The target was the UbiC transcription regulator-associated domain protein from Holdemania.

Target sequence: MNEEVFVTRQLDQFESITQALEARGFHYTYPILNQSVIEANKLISEQLQIPIATRIFSYRKLRIVEEKPRSIEQVYIEYEKVRGIEALPLENRSLYRVLREQFGYDIRRNEEEIRIVHASEEEARLLHVAEDAEILMSTGLTYLDSVKPFEYFQIVAIPSFFKFRSVTTV

Starting nanobody, numbered sequentially like the target: DVQLQASGGGSVQAGGSLRLSCVASQNINRFIFMGWYRQVPGSQRERVALIIDEDTFYAGSVEGRFTISRDNAKNSIYLQMNNLKPEDSAVYYCRAYRGRDYWGQGTQVTVSS

Predicted starting complex, target first:
Amino acid sequence: MNEEVFVTRQLDQFESITQALEARGFHYTYPILNQSVIEANKLISEQLQIPIATRIFSYRKLRIVEEKPRSIEQVYIEYEKVRGIEALPLENRSLYRVLREQFGYDIRRNEEEIRIVHASEEEARLLHVAEDAEILMSTGLTYLDSVKPFEYFQIVAIPSFFKFRSVTTV
Amino acid sequence: DVQLQASGGGSVQAGGSLRLSCVASQNINRFIFMGWYRQVPGSQRERVALIIDEDTFYAGSVEGRFTISRDNAKNSIYLQMNNLKPEDSAVYYCRAYRGRDYWGQGTQVTVSS
């Protein structure tokens, strides 16, 4: 039987997408599309508050959940903070679990913007959506114990994959 | 049940070329993606190349030198390896995914200086 496949994202809490999938018992795989050490361009430099050309760990994956592509995730982290990560097995693992277990890093703060965008040609092919389809885009920053950003991320997803929830008490 | 059979490995001098083949027992259009991985003894298996529909993705260490391709009529994917280096020496495994992973048995590539 097919169940509706989605992750509920609590807007006022930080939650790992992988943990949410595991809690629902969904099967998933995350083939790595790209993994490299690159030099920060202007955008990455501005987001992470680091000099242009600073070495950056760049990591991009396709989330396949219940045999269908659901999202593409791109991550940027200053390489010096994660030196050695390129030798670790990252495929099909929660990046945040790897960061905690291998580097002792725990995310303390998450800032995220969500918008509707039009899929690029590559995004449409990878997500199996119509060319120029409307998809969700989440971009943001994570922080450790510093006011300086730790990670800059970009996630695009088919609209049905995320449900956003917020409860406000006044 | 899916079986993958990798072949085409061998010994070659640095700068040489080899072409690996992976034949599937089923129509490869059924797989969500396929790829090539490699492993040296004592190390983790490393992604070399992926093919997802018409898109291809490569490890930085092989980009520009290796090309993954597929032939649906022969239920096969290939890895063309050019300008081989001693650090490319490894056992190469093909992978296919649909609901679970399927792995070939591997083919040895040895590149001498």
């Amino acid at each position: 039987m097919n169940e509706e496949v989605f992750v509920t994202r609590q807007l006022d809490q930080f939650e790992s997408i992988t943990q949410a999938l595991e809690a629902r018992g969904f099967h998933y795989t995350y083939p790595i599309l790209n993994q490299s050490v690159i030099e920060a361009n202007k955008l990455i430099s501005e987001q992470l508050q680091i000099p242009i050309a600073t070495r950056i760990f760049s990591y991009r994956k396709l989330r396949i959940v219940e045999e269908k592509p659901r999202s593409i995730e791109q991550v940027y982290i200053e390489y010096e903070k994660v030196r050695g990560i390129e030798a670790l097995p990252l495929e099909n693992r929660s990046l945040y679990r790897v960061l905690r277990e291998q580097f002792g890093y725990d995310i303390r703060r998450n800032e995220e913007e969500i918008r509707i965008v039009h899929a690029s040609e590559e995004e449409a092919r990878l997500l199996h959506v119509a060319e120029d389809a409307e998809i969700l885009m989440s971009t943001g920053l994570t922080y450790l114990d510093s006011v300086k950003p730790f990670e800059y991320f970009q996630i695009v997803a088919i609209p049905s994959f995320f449900k956003f929830r917020s409860v406000t008490t006044v | 049940d899916v079986q993958l059979q990798a072949s085409g490995g061998g010994s070659v001098q640095a700068g040489g070329s080899l072409r690996l083949s992976c034949v599937a027992s089923q129509n490869i259009n059924r797989f969500i993606f396929m790829g090539w991985y490699r492993q040296v003894p004592g190390s983790q298996r490393e992604r070399v190349a992926l093919i997802i529909d018409e898109d291809t993705f490569y490890a930085g260490s092989v980009e520009g030198r290796f090309t993954i391709s597929r032939d649906n009529a022969k239920n096969s994917i290939y890895l063309q390896m050019n300008n081989l280096k001693p650090e490319d020496s490894a056992v190469y495994y093909c992978r296919a995914y649909r609901g679970r992973d399927y792995w070939g048995q591997g083919t040895q590539v040895t590149v001498s200086s």

Every structure and outcome here reflects a computed prediction of the interface, not a laboratory measurement.

## Mutant 1: CDR1 and CDR2

The binder received p.Ile32Phe and p.Phe57Asn. Its Ile32 had rested against target Ile64 and Glu67, and its Phe57 against target Leu33 and Leu126. With these swaps, the predicted complex was far weaker, and the starting sequence remained the working design. No reliable binding mode emerged. Crowding at 32 or the loss of a hydrophobic ring at 57 could have been responsible.

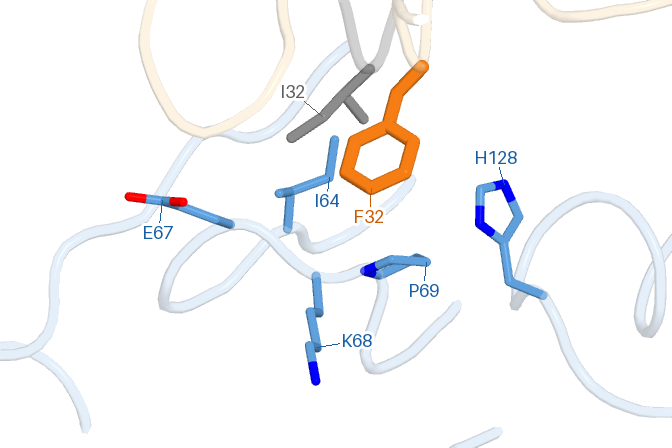
The p.Ile32Phe swap near target Ile64 and Glu67, with the old side chain gray, the new one orange and target residues blue. These views use one predicted model apiece and draw its polar contacts as dashes; the description keeps to bonds found in a majority of the models.

## Mutant 2: binder positions 33, 53 and 55

This mutant combined p.Phe33Asp, p.Asp53Glu and p.Asp55Met. Binder Phe33 had contacted target Pro31 and Ile64, Asp53 had hydrogen-bonded to target His128, and Asp55 had paired with target Arg125. Introducing the swaps sharply decreased predicted affinity, and they were dropped. The binder's placement became uncertain. A carboxylate facing nonpolar Pro31 and Ile64 was a plausible cause, though not an isolated one.

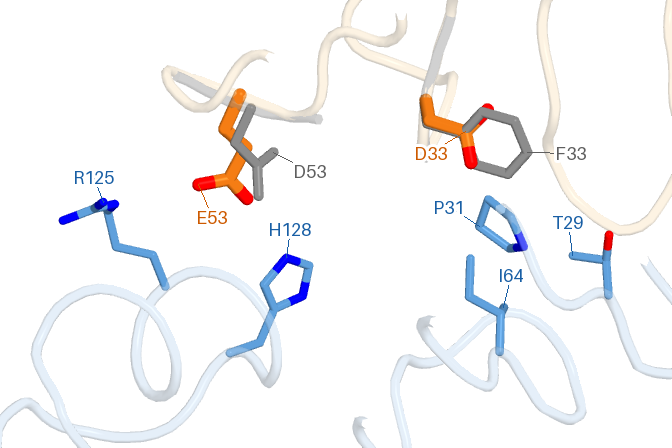
The p.Phe33Asp and p.Asp53Glu swaps, overlaid on the earlier pose near target Pro31, Ile64 and His128.

## Mutant 3: CDR2 and CDR3

The swaps p.Asp53Thr, p.Phe57Val and p.Arg95Ala replaced the binder's partners for target His128, the Leu33–Leu126 patch and Glu91, respectively. In short, binding was likely much worse, and none was kept. The prediction found no dependable arrangement, perhaps because a hydrogen bond, an aromatic contact and a salt bridge were disturbed together.

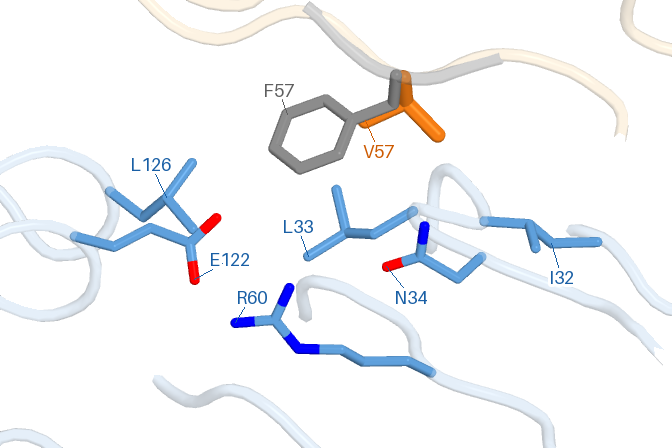
The p.Phe57Val swap, overlaid on the earlier pose near target Leu33 and Leu126.

## Mutant 4: binder position 57

The swap p.Phe57Tyr added a hydroxyl to the ring lying against target Leu33 and Leu126. This binder was predicted to bind about as strongly as the working design, which stayed unchanged. Tyr57 retained the leucine contacts and hydrogen-bonded to target Glu122, while binder Arg95 gained a hydrogen bond to target Thr29. Such bonds may only have repaid the cost of displacing water.

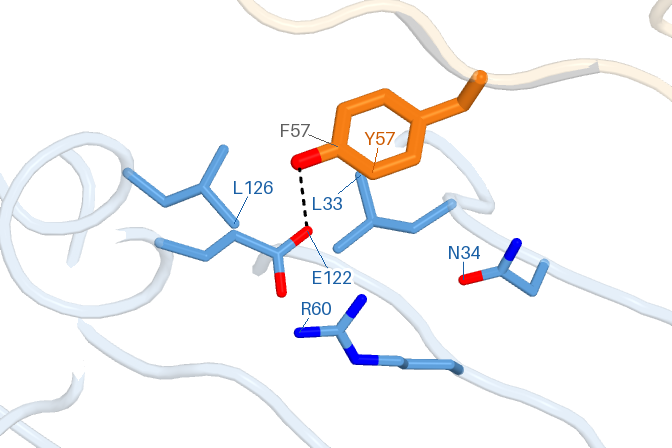
The p.Phe57Tyr swap among target Leu33, Glu122 and Leu126.

## Mutant 5: binder position 95

The swap p.Arg95Thr replaced the CDR3 arginine that formed a salt bridge with target Glu91. When it was introduced, the modelled complex was much weaker, so the arginine stayed. Thr95 made no lasting contact with the target, and binder Ile52 lost touch with target Leu126. A short, neutral side chain could not replace the charge pair, which may have helped seat the whole binder.

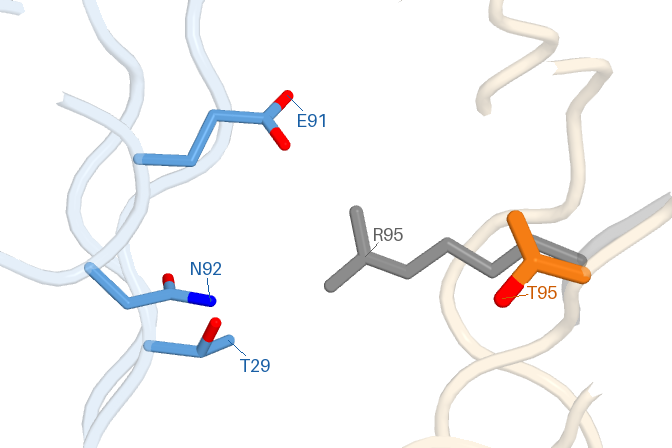
The p.Arg95Thr swap near target Thr29, Glu91 and Asn92.

## Mutant 6: binder positions 52 and 98

Here p.Ile52Thr accompanied p.Arg98His. Binder Ile52 had leaned on target Leu126, and Arg98 had formed a salt bridge with target Glu67. Introducing the pair greatly reduced predicted affinity, and both were discarded. No clear docking geometry remained. Threonine offered the leucine less nonpolar surface and histidine is mostly uncharged, but their effects could not be separated.

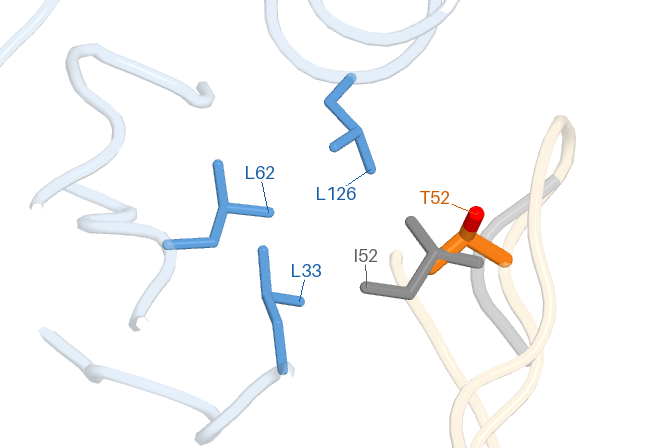
The p.Ile52Thr swap, overlaid on the earlier pose near target Leu33, Leu62 and Leu126.

## Mutant 7: binder position 50

The swap p.Leu50Ile altered a binder residue that only grazed target Pro31 and Ile32. The verdict was likely no change in binding, and the working design kept leucine. Ile50 brushed the same residues and target Leu33. Moving a branch probably mattered little where contact was so light.

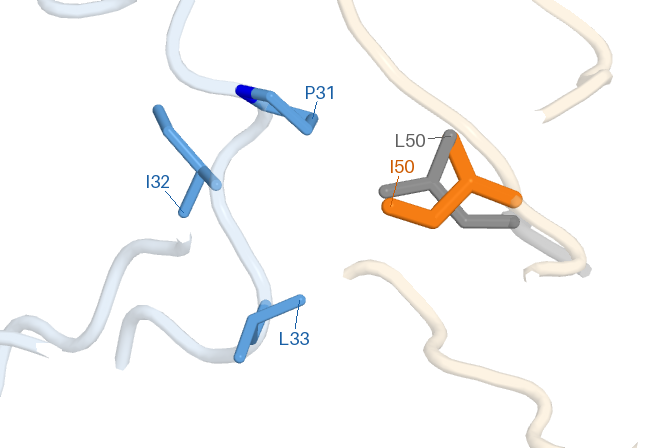
The p.Leu50Ile swap beside target Pro31, Ile32 and Leu33.

## Mutant 8: binder positions 33, 50 and 57

This mutant carried p.Phe33Val, p.Leu50Tyr and p.Phe57Glu. The binder's phenylalanines had covered target Pro31, Ile64, Leu33 and Leu126, with its Leu50 skimming target Pro31 and Ile32. It was predicted to bind far more weakly than the working design and was set aside. Its orientation was unresolved. Likely liabilities included losing both rings, adding bulk at 50 and placing an acid near target Glu122.

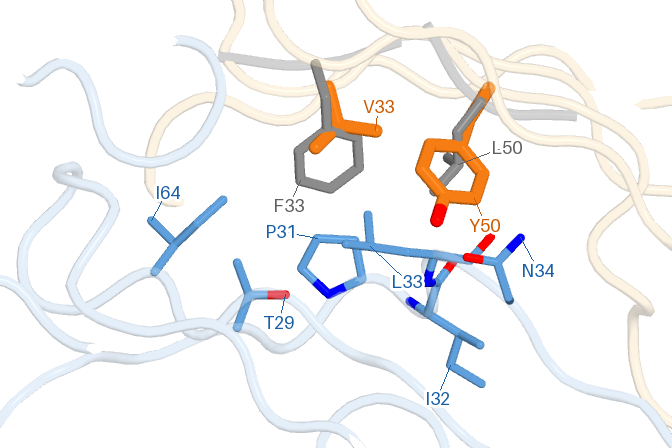
The p.Phe33Val and p.Leu50Tyr swaps, overlaid on the earlier pose near target Pro31, Ile32 and Ile64.

## Mutant 9: binder positions 54, 57 and 98

The swaps were p.Glu54Asp, p.Phe57Asn and p.Arg98Phe. Binder Glu54 and Arg98 had formed salt bridges with target Arg125 and Glu67, respectively, while Phe57 met the target's leucine patch. With all three introduced, the computed complex was far weaker, and none was retained. No convincing interface formed. As in mutant 1, small, polar Asn57 was a suspect.

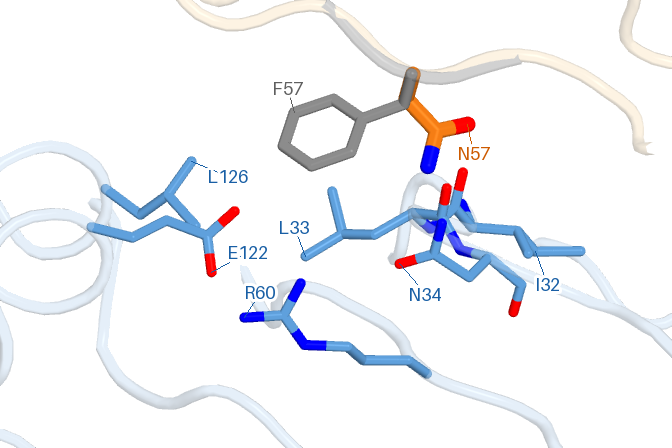
The p.Phe57Asn swap, overlaid on the earlier pose near target Leu33, Glu122 and Leu126.

## Mutant 10: all three CDRs

This mutant joined p.Ile32Leu, p.Phe57Leu and p.Tyr97Lys. Binder Ile32 had touched target Ile64 and Glu67, Phe57 the leucine patch, and Tyr97 target Thr29. Introducing them lowered predicted affinity steeply, so the working design stood. The binder had no well-defined position. The broad, flat surfaces at 57 and 97 were probably harder to replace than isoleucine was with its isomer.

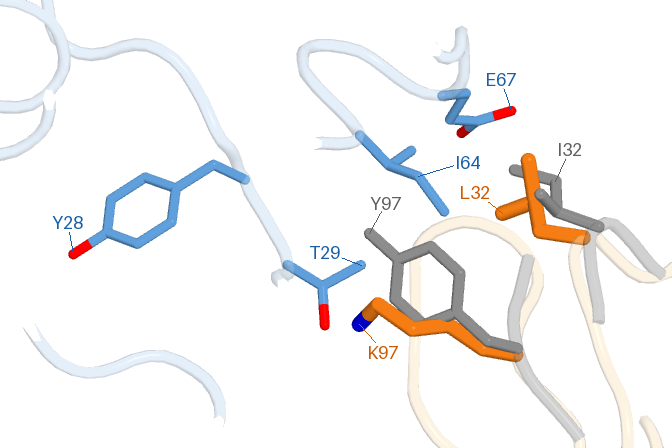
The p.Ile32Leu and p.Tyr97Lys swaps, overlaid on the earlier pose near target Thr29, Ile64 and Glu67.

## Mutant 11: binder positions 33 and 57

The swaps p.Phe33Tyr and p.Phe57Asn changed the binder rings facing target Pro31 and Ile64, and target Leu33 and Leu126, respectively. In brief, much poorer binding was expected, and the pair was rejected. The complex could not be placed with confidence. Every mutant lacking a ring at 57 had fared badly, implicating asparagine, although always alongside other swaps.

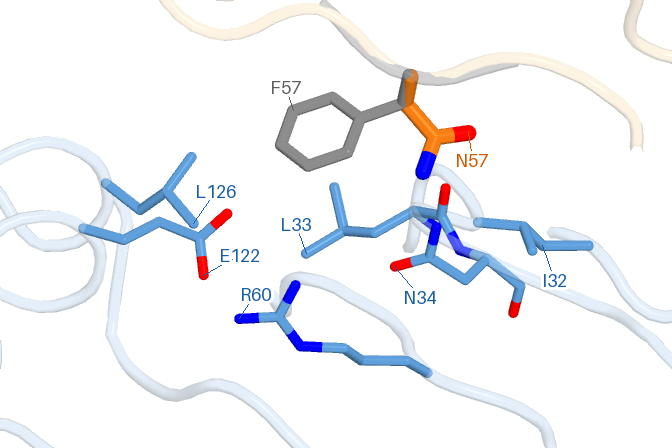
The p.Phe57Asn swap, overlaid on the earlier pose beside target Leu33, Arg60 and Leu126.

## Mutant 12: binder positions 54, 98 and 99

This mutant bore p.Glu54Asp, p.Arg98Tyr and p.Gly99Tyr. Binder Glu54 had paired with target Arg125, and Arg98 with target Glu67, which binder Gly99 scarcely reached. It was predicted to bind much more weakly than the working design and went no further. No trustworthy pose resulted. Adjacent tyrosines may have crowded CDR3 while removing positive charge near Glu67.

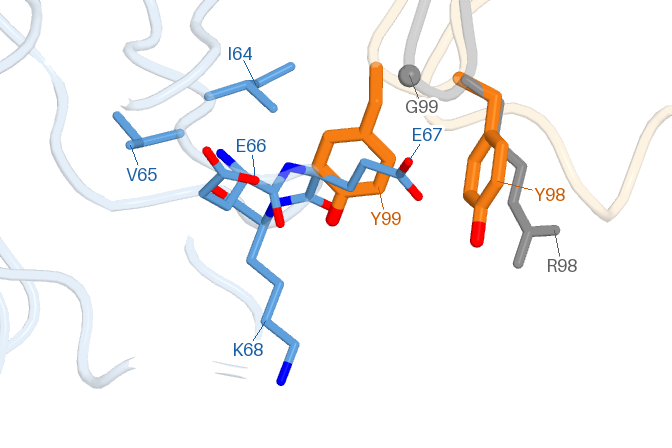
The p.Arg98Tyr and p.Gly99Tyr swaps, overlaid on the earlier pose near target Glu66, Glu67 and Lys68.

## Mutant 13: binder position 55

The swap p.Asp55Leu replaced a CDR2 acid that formed a salt bridge with target Arg125. When it was introduced, the predicted complex was tighter, and this mutant became the working design. Leu55 nestled against target Arg125 and Leu126, although binder Arg98 lost its bridge to target Glu67. With binder Glu54 already available to pair with Arg125, covering the nonpolar surface of this helix was probably worth more than another charge.

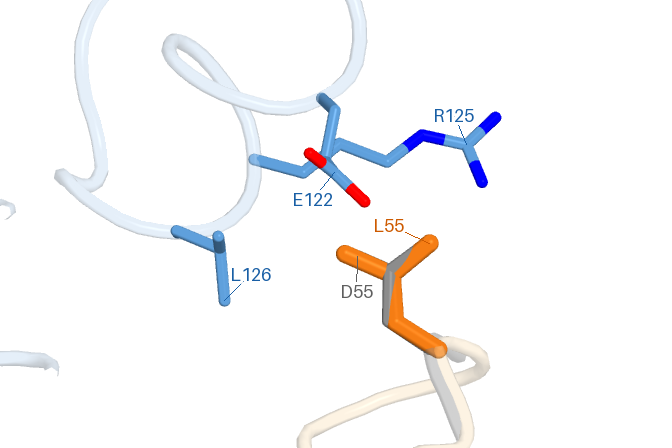
The p.Asp55Leu swap near target Glu122, Arg125 and Leu126.

## Mutant 14: binder positions 54 and 57

Next came p.Glu54Asp and p.Phe57Tyr. Binder Glu54 had lain along target Arg125 and paired with its charge, while Phe57 covered target Leu33 and Leu126. Introducing the swaps increased predicted affinity, and both joined Leu55 in the working design. Asp54 kept the salt bridge but shed the packing. Tyr57 held the leucines and also contacted and hydrogen-bonded to target Glu122. Since tyrosine alone had been neutral, the gain may have depended on Asp54 or the neighboring Leu55.

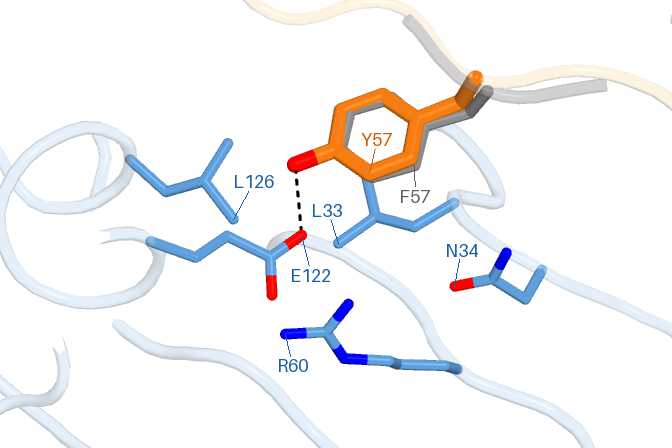
The p.Phe57Tyr swap beside target Leu33, Glu122 and Leu126.

## Mutant 15: binder positions 32, 54 and 97

The swaps were p.Ile32Gly, p.Asp54Ala and p.Tyr97Arg. Binder Ile32 had met target Ile64 and Glu67, Asp54 had bridged to target Arg125, and Tyr97 had rested on target Thr29. The upshot was likely far worse binding, and all were abandoned. No consistent docking was found, plausibly because each CDR had surrendered an established contact.

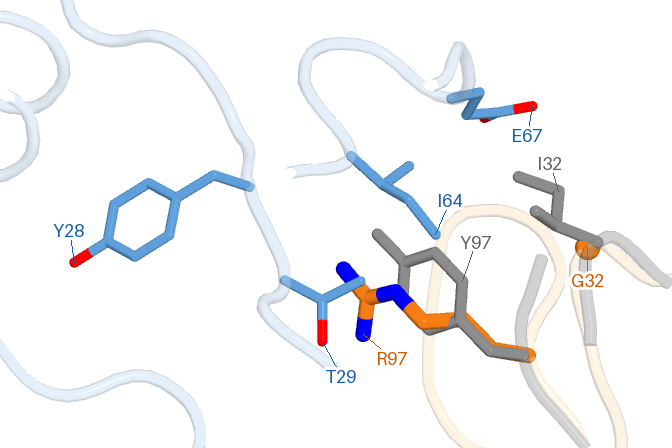
The p.Tyr97Arg and p.Ile32Gly swaps, overlaid on the earlier pose near target Thr29, Ile64 and Glu67.

## Mutant 16: binder positions 32, 33 and 99

This mutant combined p.Ile32Leu, p.Phe33Tyr and p.Gly99Arg. Binder Ile32 had contacted target Ile64 and Glu67, Phe33 had covered target Pro31 and Ile64, and Gly99 had brushed target Glu67. It was predicted to bind more strongly than the working design and replaced it.

Leu32 and Tyr33 preserved the old contacts, and Tyr33 also touched and hydrogen-bonded to target Thr29. Arg99 lay against target Glu67 and made a backbone hydrogen bond to it. The added contacts probably helped, though no swap could be credited alone. The result suggested that Leu32 and Tyr33 had been let down by their companion swaps in mutants 10 and 11.

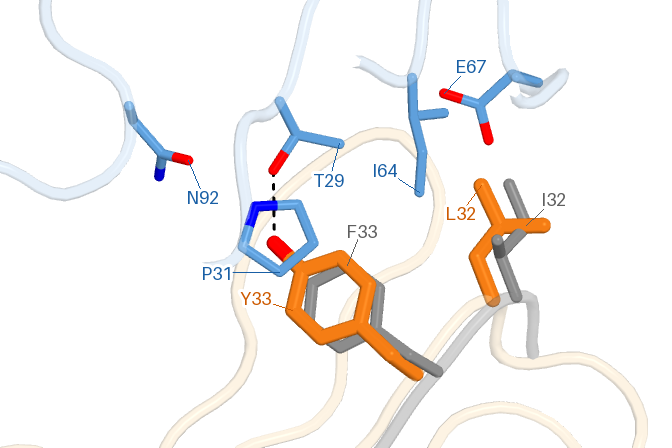
The p.Phe33Tyr and p.Ile32Leu swaps among target Thr29, Pro31, Ile64 and Glu67.

## Mutant 17: binder position 33

The swap p.Tyr33Arg replaced the binder ring that hydrogen-bonded to target Thr29 and lay over Thr29, Pro31 and Ile64. When it was introduced, the modelled complex was far weaker, so tyrosine stayed. No credible binding mode survived. This largely nonpolar site apparently needed a ring, consistent with the poor showing of mutants carrying aspartate or valine there.

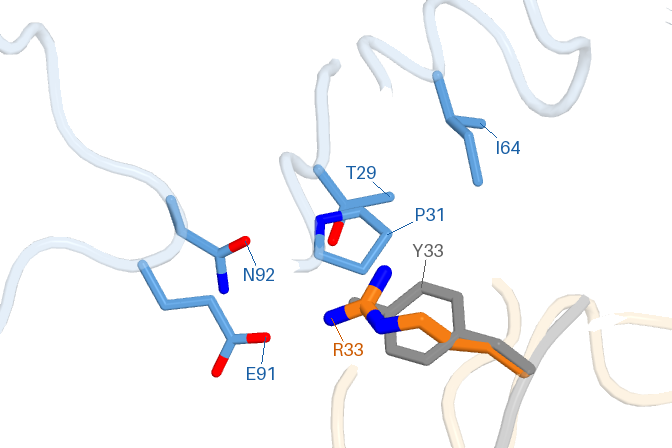
The p.Tyr33Arg swap, overlaid on the earlier pose near target Thr29, Pro31 and Ile64.

## What the predictions favored

The best design was mutant 16, carrying p.Ile32Leu, p.Phe33Tyr, p.Glu54Asp, p.Asp55Leu, p.Phe57Tyr and p.Gly99Arg. It had a confidently modelled interface and was predicted to bind far better than the starting nanobody.

Final sequence: DVQLQASGGGSVQAGGSLRLSCVASQNINRFLYMGWYRQVPGSQRERVALIIDDLTYYAGSVEGRFTISRDNAKNSIYLQMNNLKPEDSAVYYCRAYRRRDYWGQGTQVTVSS

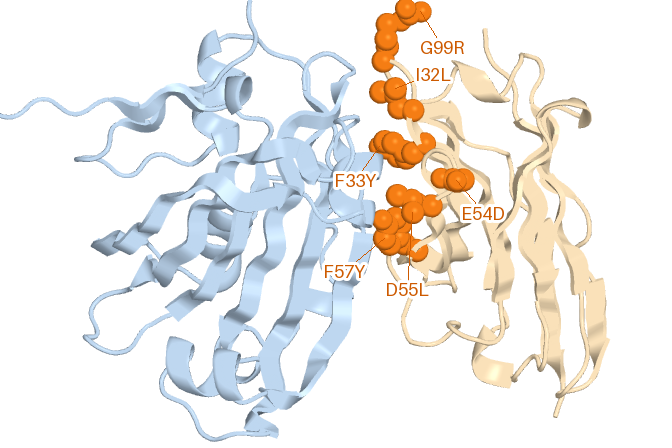
The final complex, with the target pale blue, the binder pale orange and side chains differing from the start as orange spheres.

The predictions favored aromatic rings at binder positions 33 and 57, covering the target's Pro31–Ile64 and Leu33–Leu126 patches, with tyrosine hydroxyls reaching target Thr29 and Glu122. They favored aliphatic side chains at binder 32, against target Ile64, and at 52 and 55, around target Leu126.

The favored charge pairs were binder Arg95 with target Glu91 and an acid at binder 54 with target Arg125. Binder Tyr97 and Arg99 engaged target Glu67, and binder Asp53 held target His128. Framework Tyr37, Gln44 and Arg47, never varied, met target Glu91, Pro89 and the Ile32–Leu33 backbone, respectively.

The clearest things to avoid were replacing Arg95 with a short neutral residue, putting arginine in place of the ring at 33, and keeping an acid at 55, where leucine did better. Removing the ring at 57 or 97 also looked unfavorable, though that evidence came only from combined swaps.